# Reading a Nanobody Interface on a DUF6650 Family Protein, One Substitution at a Time

The target is a DUF6650 family protein from Streptosporangiaceae, and the sequence used here may be one domain of it. The binder is a nanobody, a single antibody domain that grips mainly through three loops, CDR1, CDR2 and CDR3. Every structure and every effect on binding below is computed by a model; none is measured, so whether any of these designs really binds is unknown.

Target sequence: MGRIPYEITGISTSLFGIQWQKKDTDRKIAHEVIIFLEDRRLLFGDRHVDDEAHCVQSAIQIRAFITEQLKRHKMGRELCLALKAMRSACRHFVDVAGPQGENFGYRMGPIGANRFGLALGDLRAQMGFYIATIATQYKIEVDDDLSTILPPPPKDEDGDPSWLPGFGGQQGDS

Starting nanobody: QVQLQESGGGLVQPGGSLRLSCAASGTISSLNLLGWYRQAPGKERELVASILSERLTQYAESVEGRFTISRDNVKNTLYLQMNSLKPEDTAMYYCRDWQSHSWGQGTQVTVSS

The two are predicted to dock like this:
């Protein structure tokens, strides 16, 4: 484990503040969420017409996972809002698709295929931005696959990326 | 319900510039993901650029380096600065707020010699 001294931000306690404990807890929640999302091929896999129902089911699984995190943990406002935004994006994807993906199905022909591509692209764009937000906020590495949907990392004052997907000179392998 | 209104389109020569604006009638949170799409005649609508914050933006490969997306959360306005315009940029441009699922009416950009 090799713990490094915590950030000291409290007024009344120099070693451990309530704000430090809350931020450390939020980081653990965000990390667990990112690990879960890294295993969701919905977010980064090659699309295929036969994948509509599986994509919808995966979006429902993400919604359920996020709901469970929100129920199990008290978290800071910013993390809570980011998780709710992710859940809302997944809810909208399911609403557009129908609960079995029927609005994307082959009965809709080329219109259905176009709607699927638009809806999947919209979902991935939203999720990529919210994942980037929490990865930046809590300095969490994102694996190579999930990194493909993230926007380019913002640069710090030295021109270096604020977060590093997959590779990091100063960060070990994850 | 957020209502979106695009403006700033027009006819421009290749190499020229245009600045698109998208005004929102409702409150837009700093966590709303906003973006520009475009659709040329006979083609699928495609994402051009998206923004969550000034530091979190994404661009289509075809416009990267030429277009700049920005937002003003006080004025509830989304912008797209388009430089070095090419004939293939000719399209109807739409703004979108993902959270409200709203689209604007679109503004036409035509790049021709």
């Amino acid at each position: 484990m090799g713990r490094i001294p915590y950030e000291i931000t409290g007024i009344s306690t120099s070693l451990f503040g309530i704000q430090w404990q809350k931020k450390d807890t939020d980081r653990k929640i965000a990390h667990e969420v990112i690990i879960f999302l890294e295993d969701r091929r919905l977010l980064f896999g090659d699309r295929h017409v036969d994948d509509e129902a599986h994509c919808v089911q995966s979006a429902i699984q993400i919604r359920a996972f996020i709901t469970e995190q929100l129920k199990r943990h008290k978290m800071g406002r910013e993390l809570c809002l980011a998780l709710k935004a992710m859940r809302s994006a997944c809810r909208h994807f399911v609403d557009v698709a129908g609960p079995q993906g029927e609005n994307f199905g082959y009965r809709m022909g080329p219109i259905g295929a176009n709607r699927f591509g638009l809806a999947l692209g919209d979902l991935r764009a939203q999720m990529g931005f919210y994942i980037a937000t929490i990865a930046t906020q809590y300095k969490i590495e994102v694996d190579d696959d999930l990194s493909t949907i993230l926007p380019p990392p913002p640069k710090d004052e030295d021109g270096d990326p604020s977060w590093l997907p997959g590779f990091g000179g100063q960060q070990g392998d994850s | 319900q957020v209502q979106l209104q695009e403006s700033g389109g027009g006819l421009v020569q290749p190499g020229g510039s245009l600045r698109l604006s998208c005004a929102a009638s409702g409150t837009i949170s700093s966590l709303n993901l906003l973006g520009w799409y475009r659709q040329a005649p006979g083609k699928e609508r495609e994402l051009v650029a998206s923004i969550l914050s000034e530091r979190l933006t994404q661009y289509a490969e075809s416009v990267e380096g030429r277009f700049t997306i920005s937002r003003d959360n006080v004025k509830n306005t989304l912008y797209l600065q388009m430089n070095s315009l090419k004939p293939e940029d000719t399209a109807m441009y739409y703004c979108r707020d993902w959270q409200s699922h709203s689209w604007g009416q679109g503004t036409q950009v035509t790049v021709s010699s």

Residues are numbered sequentially along each chain, not by an antibody scheme.

The site on the target is mostly helical. Target residues L81, H92, N114, D122, Q126, F129 and Y130 lie in helices, while P151, P154 and K155 lie in loops. In the starting model, binder CDR1 residues L31 and L33 and CDR2 residues S50, L52, L56 and Q58 cover the greasy part, centred on target F129. Binder R96, in CDR3, forms a salt bridge with target D122. Each step below changes the template, meaning the best design so far.

## 1. L56Y

Problem: Binder L56 sits in CDR2, against target F129 and P154. What consequence does L56Y have for the predicted binding of the binder to the target?

Solution: Predicted binding becomes weaker, so the template stays as it is. Leucine fills its place with a purely greasy side chain; tyrosine is larger, aromatic and carries a hydroxyl. The model settles on no reliable placement for Y56, so the contacts do not explain the loss.

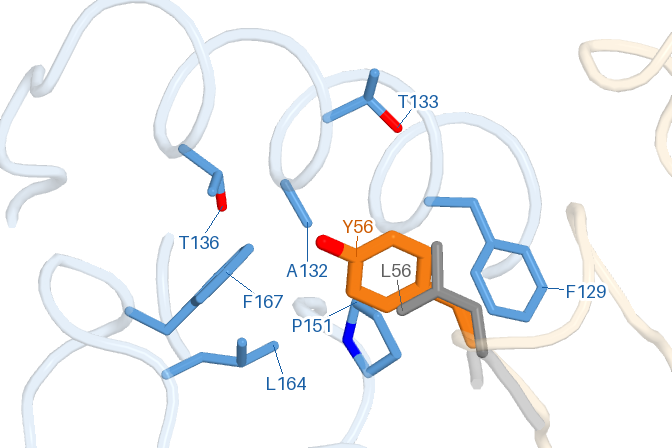
L56Y in close-up, with the old side chain gray, the new one orange and target residues, including F129 and T133, blue. The close-ups each come from a single predicted structure, whose polar contacts are dashed; the description keeps to bonds found in a majority of the models.

## 2. L56T

Problem: The same CDR2 position now receives a small side chain. Characterise the predicted binding outcome of L56T.

Solution: Impaired binding, by the model's estimate, and the template is kept. L56 packs against target F129 and P154, whereas T56 has no dependable position. A likely reason is that threonine is smaller and more polar than leucine, and so offers less greasy surface to these two residues.

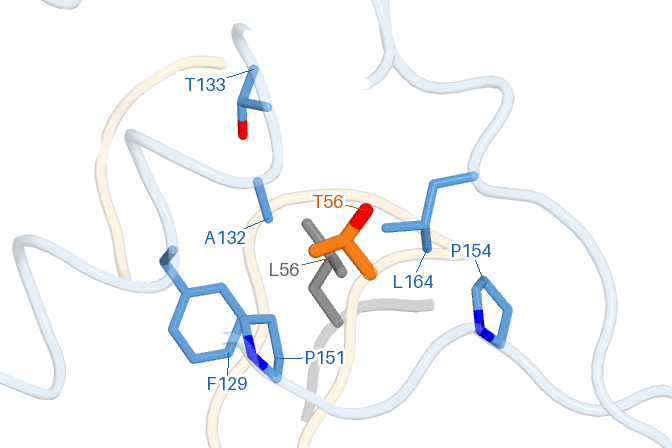
L56T in close-up, with target residues F129, T133 and P154.

## 3. R55E and L56Y

Problem: Binder R55, also in CDR2, packs on target P154, and its side chain hydrogen-bonds to the backbone of K155. Quick question: do R55E and L56Y together make the binder bind the target better, as predicted?

Solution: No, it is expected to bind worse, and the template stands. Neither new side chain is placed with confidence. R55E swaps a positive charge for a negative one, which may forfeit the arginine's contacts, but L56Y is already unfavourable alone, so the share owed to R55E is unknown.

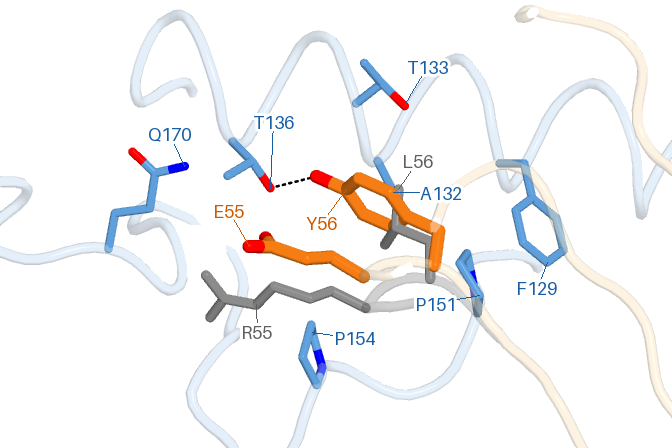
R55E and L56Y in close-up, with target residues F129, P151 and P154.

## 4. L33K

Problem: Binder L33 lies in CDR1, packed on target Q126 and F129. What consequence does L33K have for predicted binding?

Solution: Predicted binding becomes much weaker, and the substitution is not carried forward. Leucine suits the aromatic face of F129. Lysine brings a positive charge to the same spot, and the model finds no trustworthy position for it. The probable cost is that of burying a charge against a greasy surface.

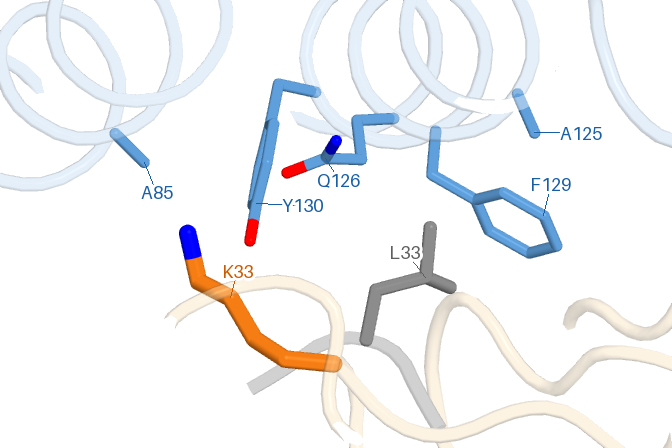
L33K laid onto the earlier design's pose, with target residues Q126, F129 and Y130.

## 5. R55Y and L56M

Problem: Two CDR2 neighbours change together, one losing its charge and the other staying greasy. Characterise the predicted outcome of R55Y with L56M.

Solution: Impaired binding, again only as modelled, so the template does not change. R55 gives up a side chain that packs on target P154 and bonds to the backbone of K155; L56 gives up its packing on F129 and P154. Y55 and M56 are both placed without confidence. Losing the arginine's charge may matter, but the pair cannot be separated.

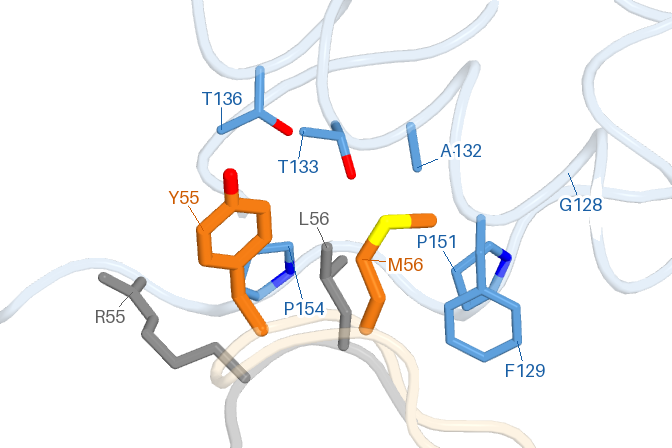
R55Y and L56M laid onto the earlier design's pose, with target residues F129, P151 and P154.

## 6. L56Y and W98F

Problem: L56Y returns, now joined by W98F in CDR3, where binder W98 packs on target D122 and Q126. Does this pair make the binder bind the target better, as predicted?

Solution: Yes, predicted binding goes up, and the pair becomes the new template. Y56 now has a confident position, packing on target F129, T133, P154 and W163. F98 keeps the contacts W98 had, with a smaller aromatic ring. Since L56Y alone is unfavourable, the gain depends on W98F being present; whether W98F would suffice by itself is untested.

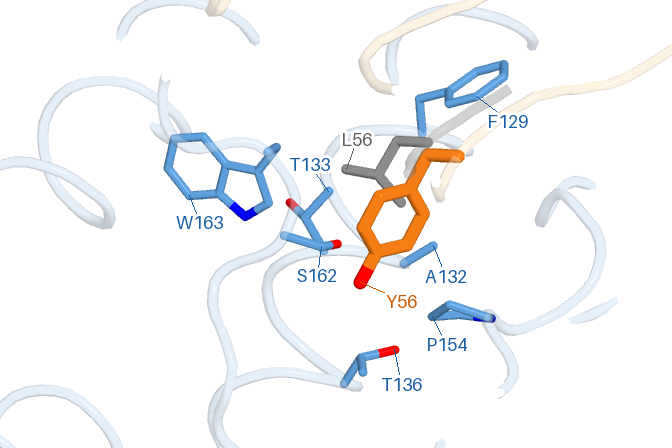
L56Y in close-up, with target residues F129, T133, P154 and W163.

## 7. L52K

Problem: Binder L52, in CDR2, packs on target F129. What consequence does L52K have for predicted binding?

Solution: Predicted binding becomes much weaker, and the template keeps its leucine. The greasy side chain matches the phenylalanine it touches, while K52 has no settled place in the model. As with L33K, the likely problem is a charged group where the target offers an aromatic, uncharged surface.

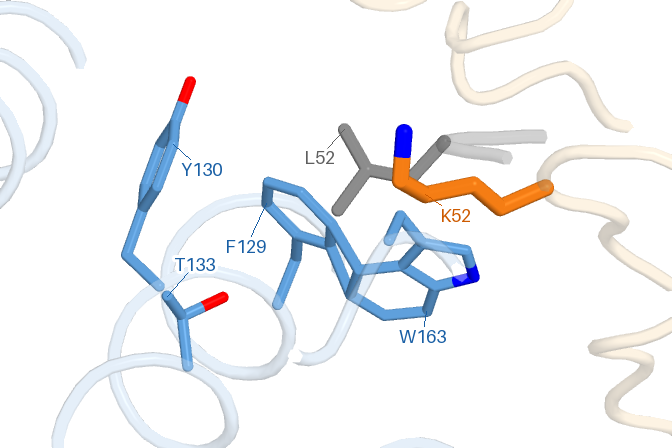
L52K in close-up, with target residues F129, Y130 and T133.

## 8. L31F

Problem: Binder L31, in CDR1, packs on target L81, and its backbone hydrogen-bonds to Y130. Characterise the predicted binding outcome of L31F.

Solution: Greatly improved binding, according to the model, and F31 joins the template. The backbone bond to Y130 remains, while the side chain now packs on L81, A82 and Y130. Binder L33 and F98 also each gain contact with target A125. A larger aromatic side chain probably covers more of this greasy patch than leucine does.

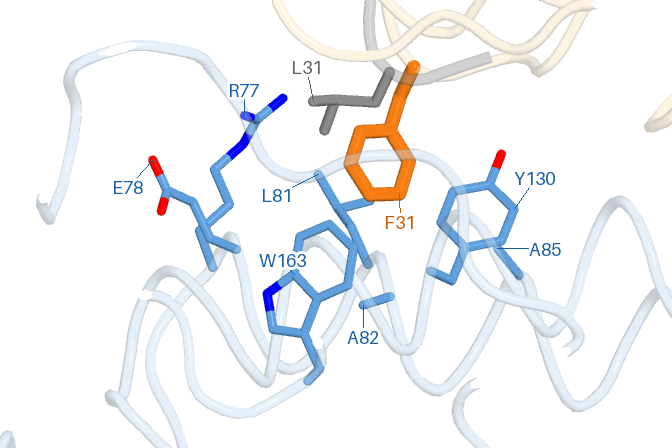
L31F in close-up, with target residues L81, A82 and Y130.

## 9. F31W and L52F

Problem: Two greasy positions, one in CDR1 and one in CDR2, both receive larger aromatic side chains. Do F31W and L52F make the binder bind the target better, as predicted?

Solution: No, it is predicted to bind far worse, and both are dropped. F31 packs on target L81, A82 and Y130, and L52 on F129 and Y130; neither replacement finds a confident position. Excess size is a plausible cause, though the pair does not show which residue is responsible.

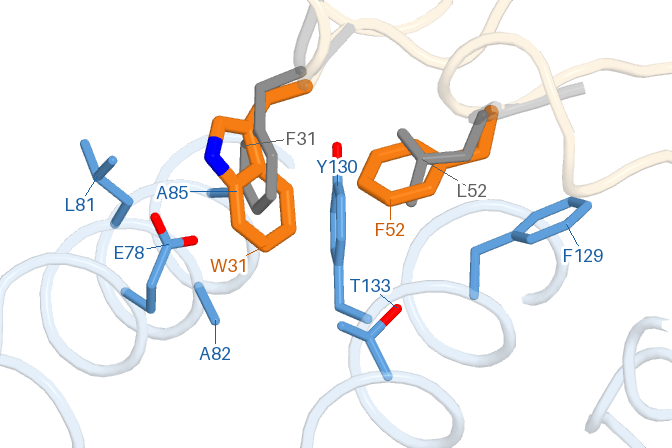
F31W and L52F in close-up, with target residues L81, F129 and Y130.

## 10. F31I and N32G

Problem: F31 loses its ring, and its CDR1 neighbour N32, which has only a marginal contact with target Y130, loses its side chain. What consequence do F31I and N32G have for predicted binding?

Solution: Predicted binding becomes much weaker, so F31 and N32 stay. Isoleucine is greasy but not aromatic, and may cover L81, A82 and Y130 less well. Glycine could also make the loop more flexible. Neither new residue is modelled reliably, and their effects cannot be told apart.

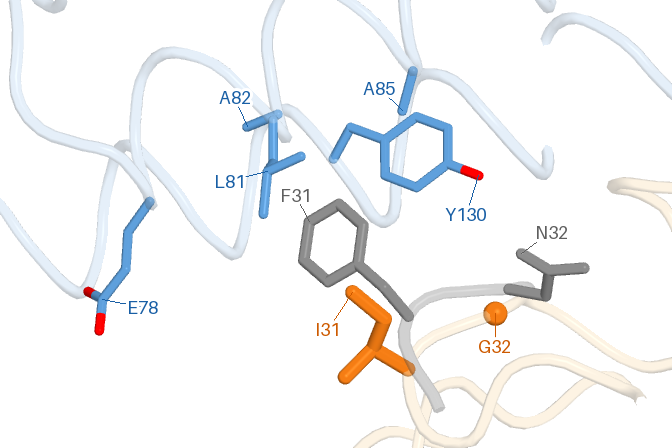
F31I and N32G in close-up, with target residues L81, A82 and Y130.

## 11. Q58Y

Problem: Binder Q58, at the far end of CDR2, packs on target F129, P151 and P152. Characterise the predicted binding outcome of Q58Y.

Solution: Impaired binding in the model, and the glutamine is retained. Y58 still packs on F129 but no longer on the two prolines. The ring keeps its aromatic neighbour, yet the lost loop contacts probably outweigh that.

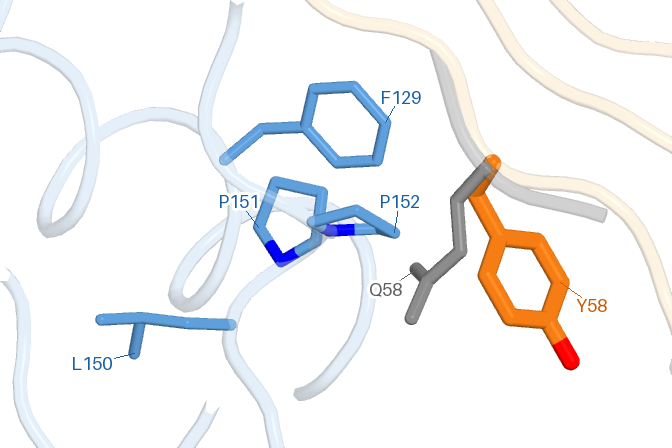
Q58Y in close-up, with target residues F129, P151 and P152.

## 12. F31L and H101Y

Problem: F31 goes back to leucine, while binder H101, in CDR3, becomes tyrosine. H101 packs on target H92 and hydrogen-bonds to it. Do these substitutions make the binder bind the target better, as predicted?

Solution: No, predicted binding is far worse, and the template is unchanged. L31 keeps only slight contact with L81 and Y130, and Y101 packs on H92 without the hydrogen bond. The smaller side chain at 31 likely contributes, in line with the L31F step; the share due to H101Y is unclear.

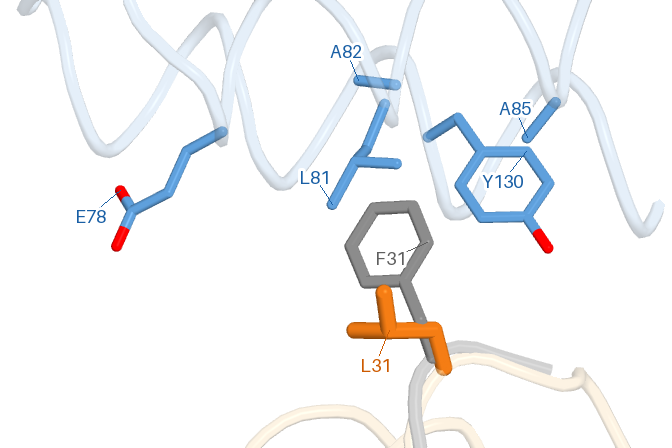
F31L in close-up, with target residues L81, A82 and Y130.

## 13. L33D and F98H

Problem: Two greasy residues become polar. Binder L33 packs on target A125, Q126 and F129, and F98 on D122, A125 and Q126. What consequence do L33D and F98H have for predicted binding?

Solution: Predicted binding becomes much weaker, and neither is kept. Neither D33 nor H98 gets a confident position. A negative charge near F129 and A125 is likely unwelcome, as lysine's positive one appears to be, but F98H may also take part.

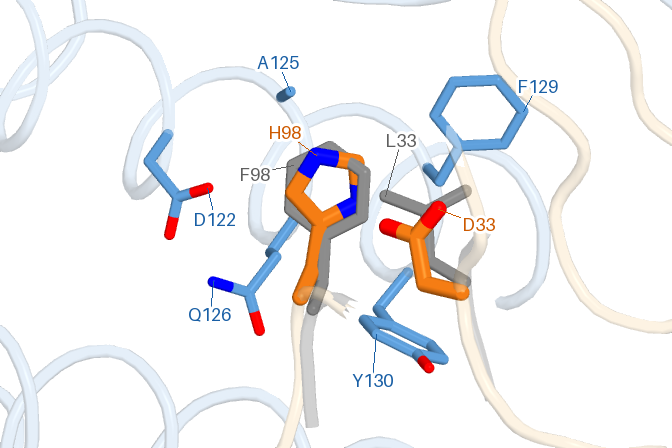
L33D and F98H laid onto the earlier design's pose, with target residues D122, A125, Q126 and F129.

## 14. L33F and L52I

Problem: Both leucines facing target F129 change, yet both stay greasy. Characterise the predicted outcome of L33F with L52I.

Solution: Severely impaired binding, as computed, so both leucines remain. No charge is introduced here, so polarity cannot be the reason. Shape may be: phenylalanine is bulkier than leucine, and isoleucine branches differently. With no reliable placement for either, that stays tentative.

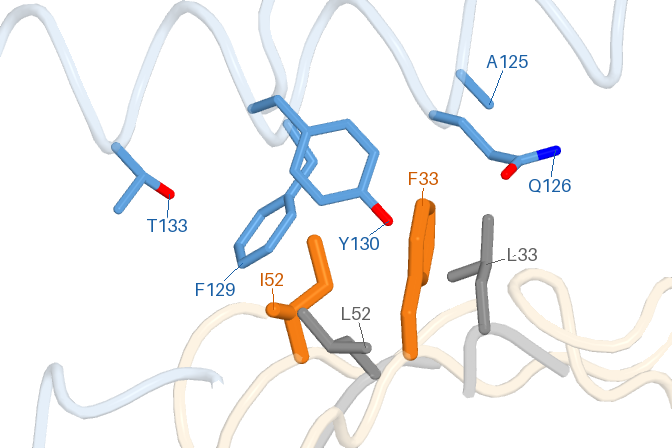
L33F and L52I in close-up, with target residues Q126, F129 and Y130.

## 15. Y56I and T57G

Problem: Binder Y56 packs on target F129, A132, T133 and P154, while neighbouring T57 makes only light contact with F129, P151 and P152. Do Y56I and T57G make the binder bind the target better, as predicted?

Solution: No, it is predicted to bind much worse, and the template holds. Isoleucine lacks the ring that spans those four residues, and glycine has no side chain to offer. Either loss could matter; the model places neither residue firmly.

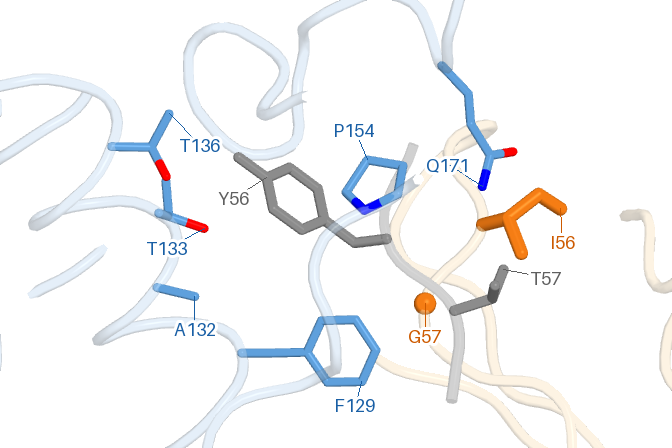
Y56I and T57G in close-up, with target residues F129, A132, T133 and P154.

## 16. E54P and Q58R

Problem: Binder E54, in CDR2, has no steady contact with the target; Q58 packs on F129, P151 and P152. What consequence do E54P and Q58R have for predicted binding?

Solution: Predicted binding becomes stronger, and both enter the template. R58 packs on F129, I149 and P151, and its side chain hydrogen-bonds to the backbone of T148, I149 and L150. This longer, charged side chain probably helps, but P54 also touches nothing steadily, so its share is unknown.

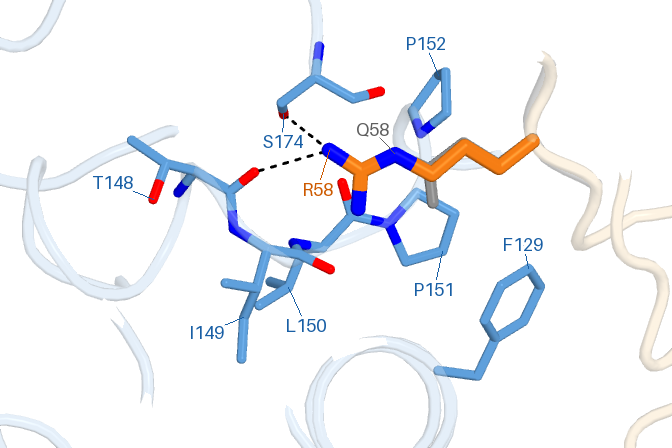
Q58R in close-up, with target residues F129, T148, I149, L150 and P151.

## The design that leads

The template after E54P and Q58R is the best design overall, predicted to bind far better than the start. It carries L31F, E54P, L56Y, Q58R and W98F.

Final nanobody: QVQLQESGGGLVQPGGSLRLSCAASGTISSFNLLGWYRQAPGKERELVASILSPRYTRYAESVEGRFTISRDNVKNTLYLQMNSLKPEDTAMYYCRDFQSHSWGQGTQVTVSS

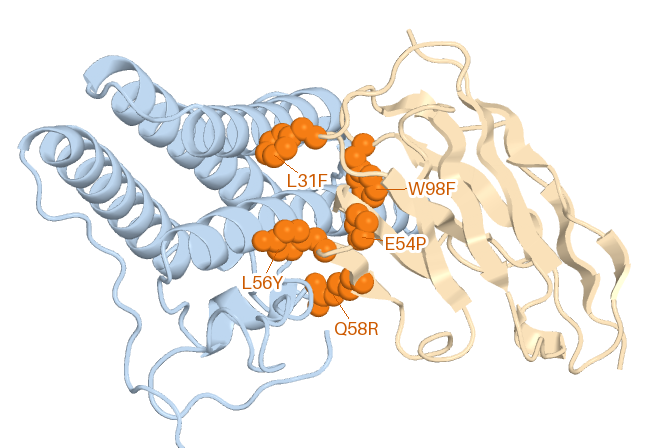
The whole final complex, with the target pale blue, the binder pale orange and the side chains that differ from the start shown as orange spheres.

## What this target wants from a binder

The predictions favor a greasy centre around target F129 and Y130. Binder positions 33 and 52 do best as leucine: lysine alone is heavily penalised at each, and the other replacements fail too, though only in pairs. Position 31 favors phenylalanine, which beats leucine when tested alone; tryptophan and isoleucine also lose, but alongside other changes.

Position 56 depends on context. Tyrosine is favored with F98 in place, not with W98, and threonine does poorly in the starting design. At the edge, position 58 favors arginine, which can reach the backbone of the target loop, although it arrives with E54P; tyrosine there loses the prolines.

Binder R96, facing target D122, is never varied, so keeping that salt bridge is sensible but untested. R55 and H101 are also best left alone, on weaker evidence, since they change only in company. Above all, avoid placing charge against F129, and do not assume that a bigger or equally greasy side chain will fit.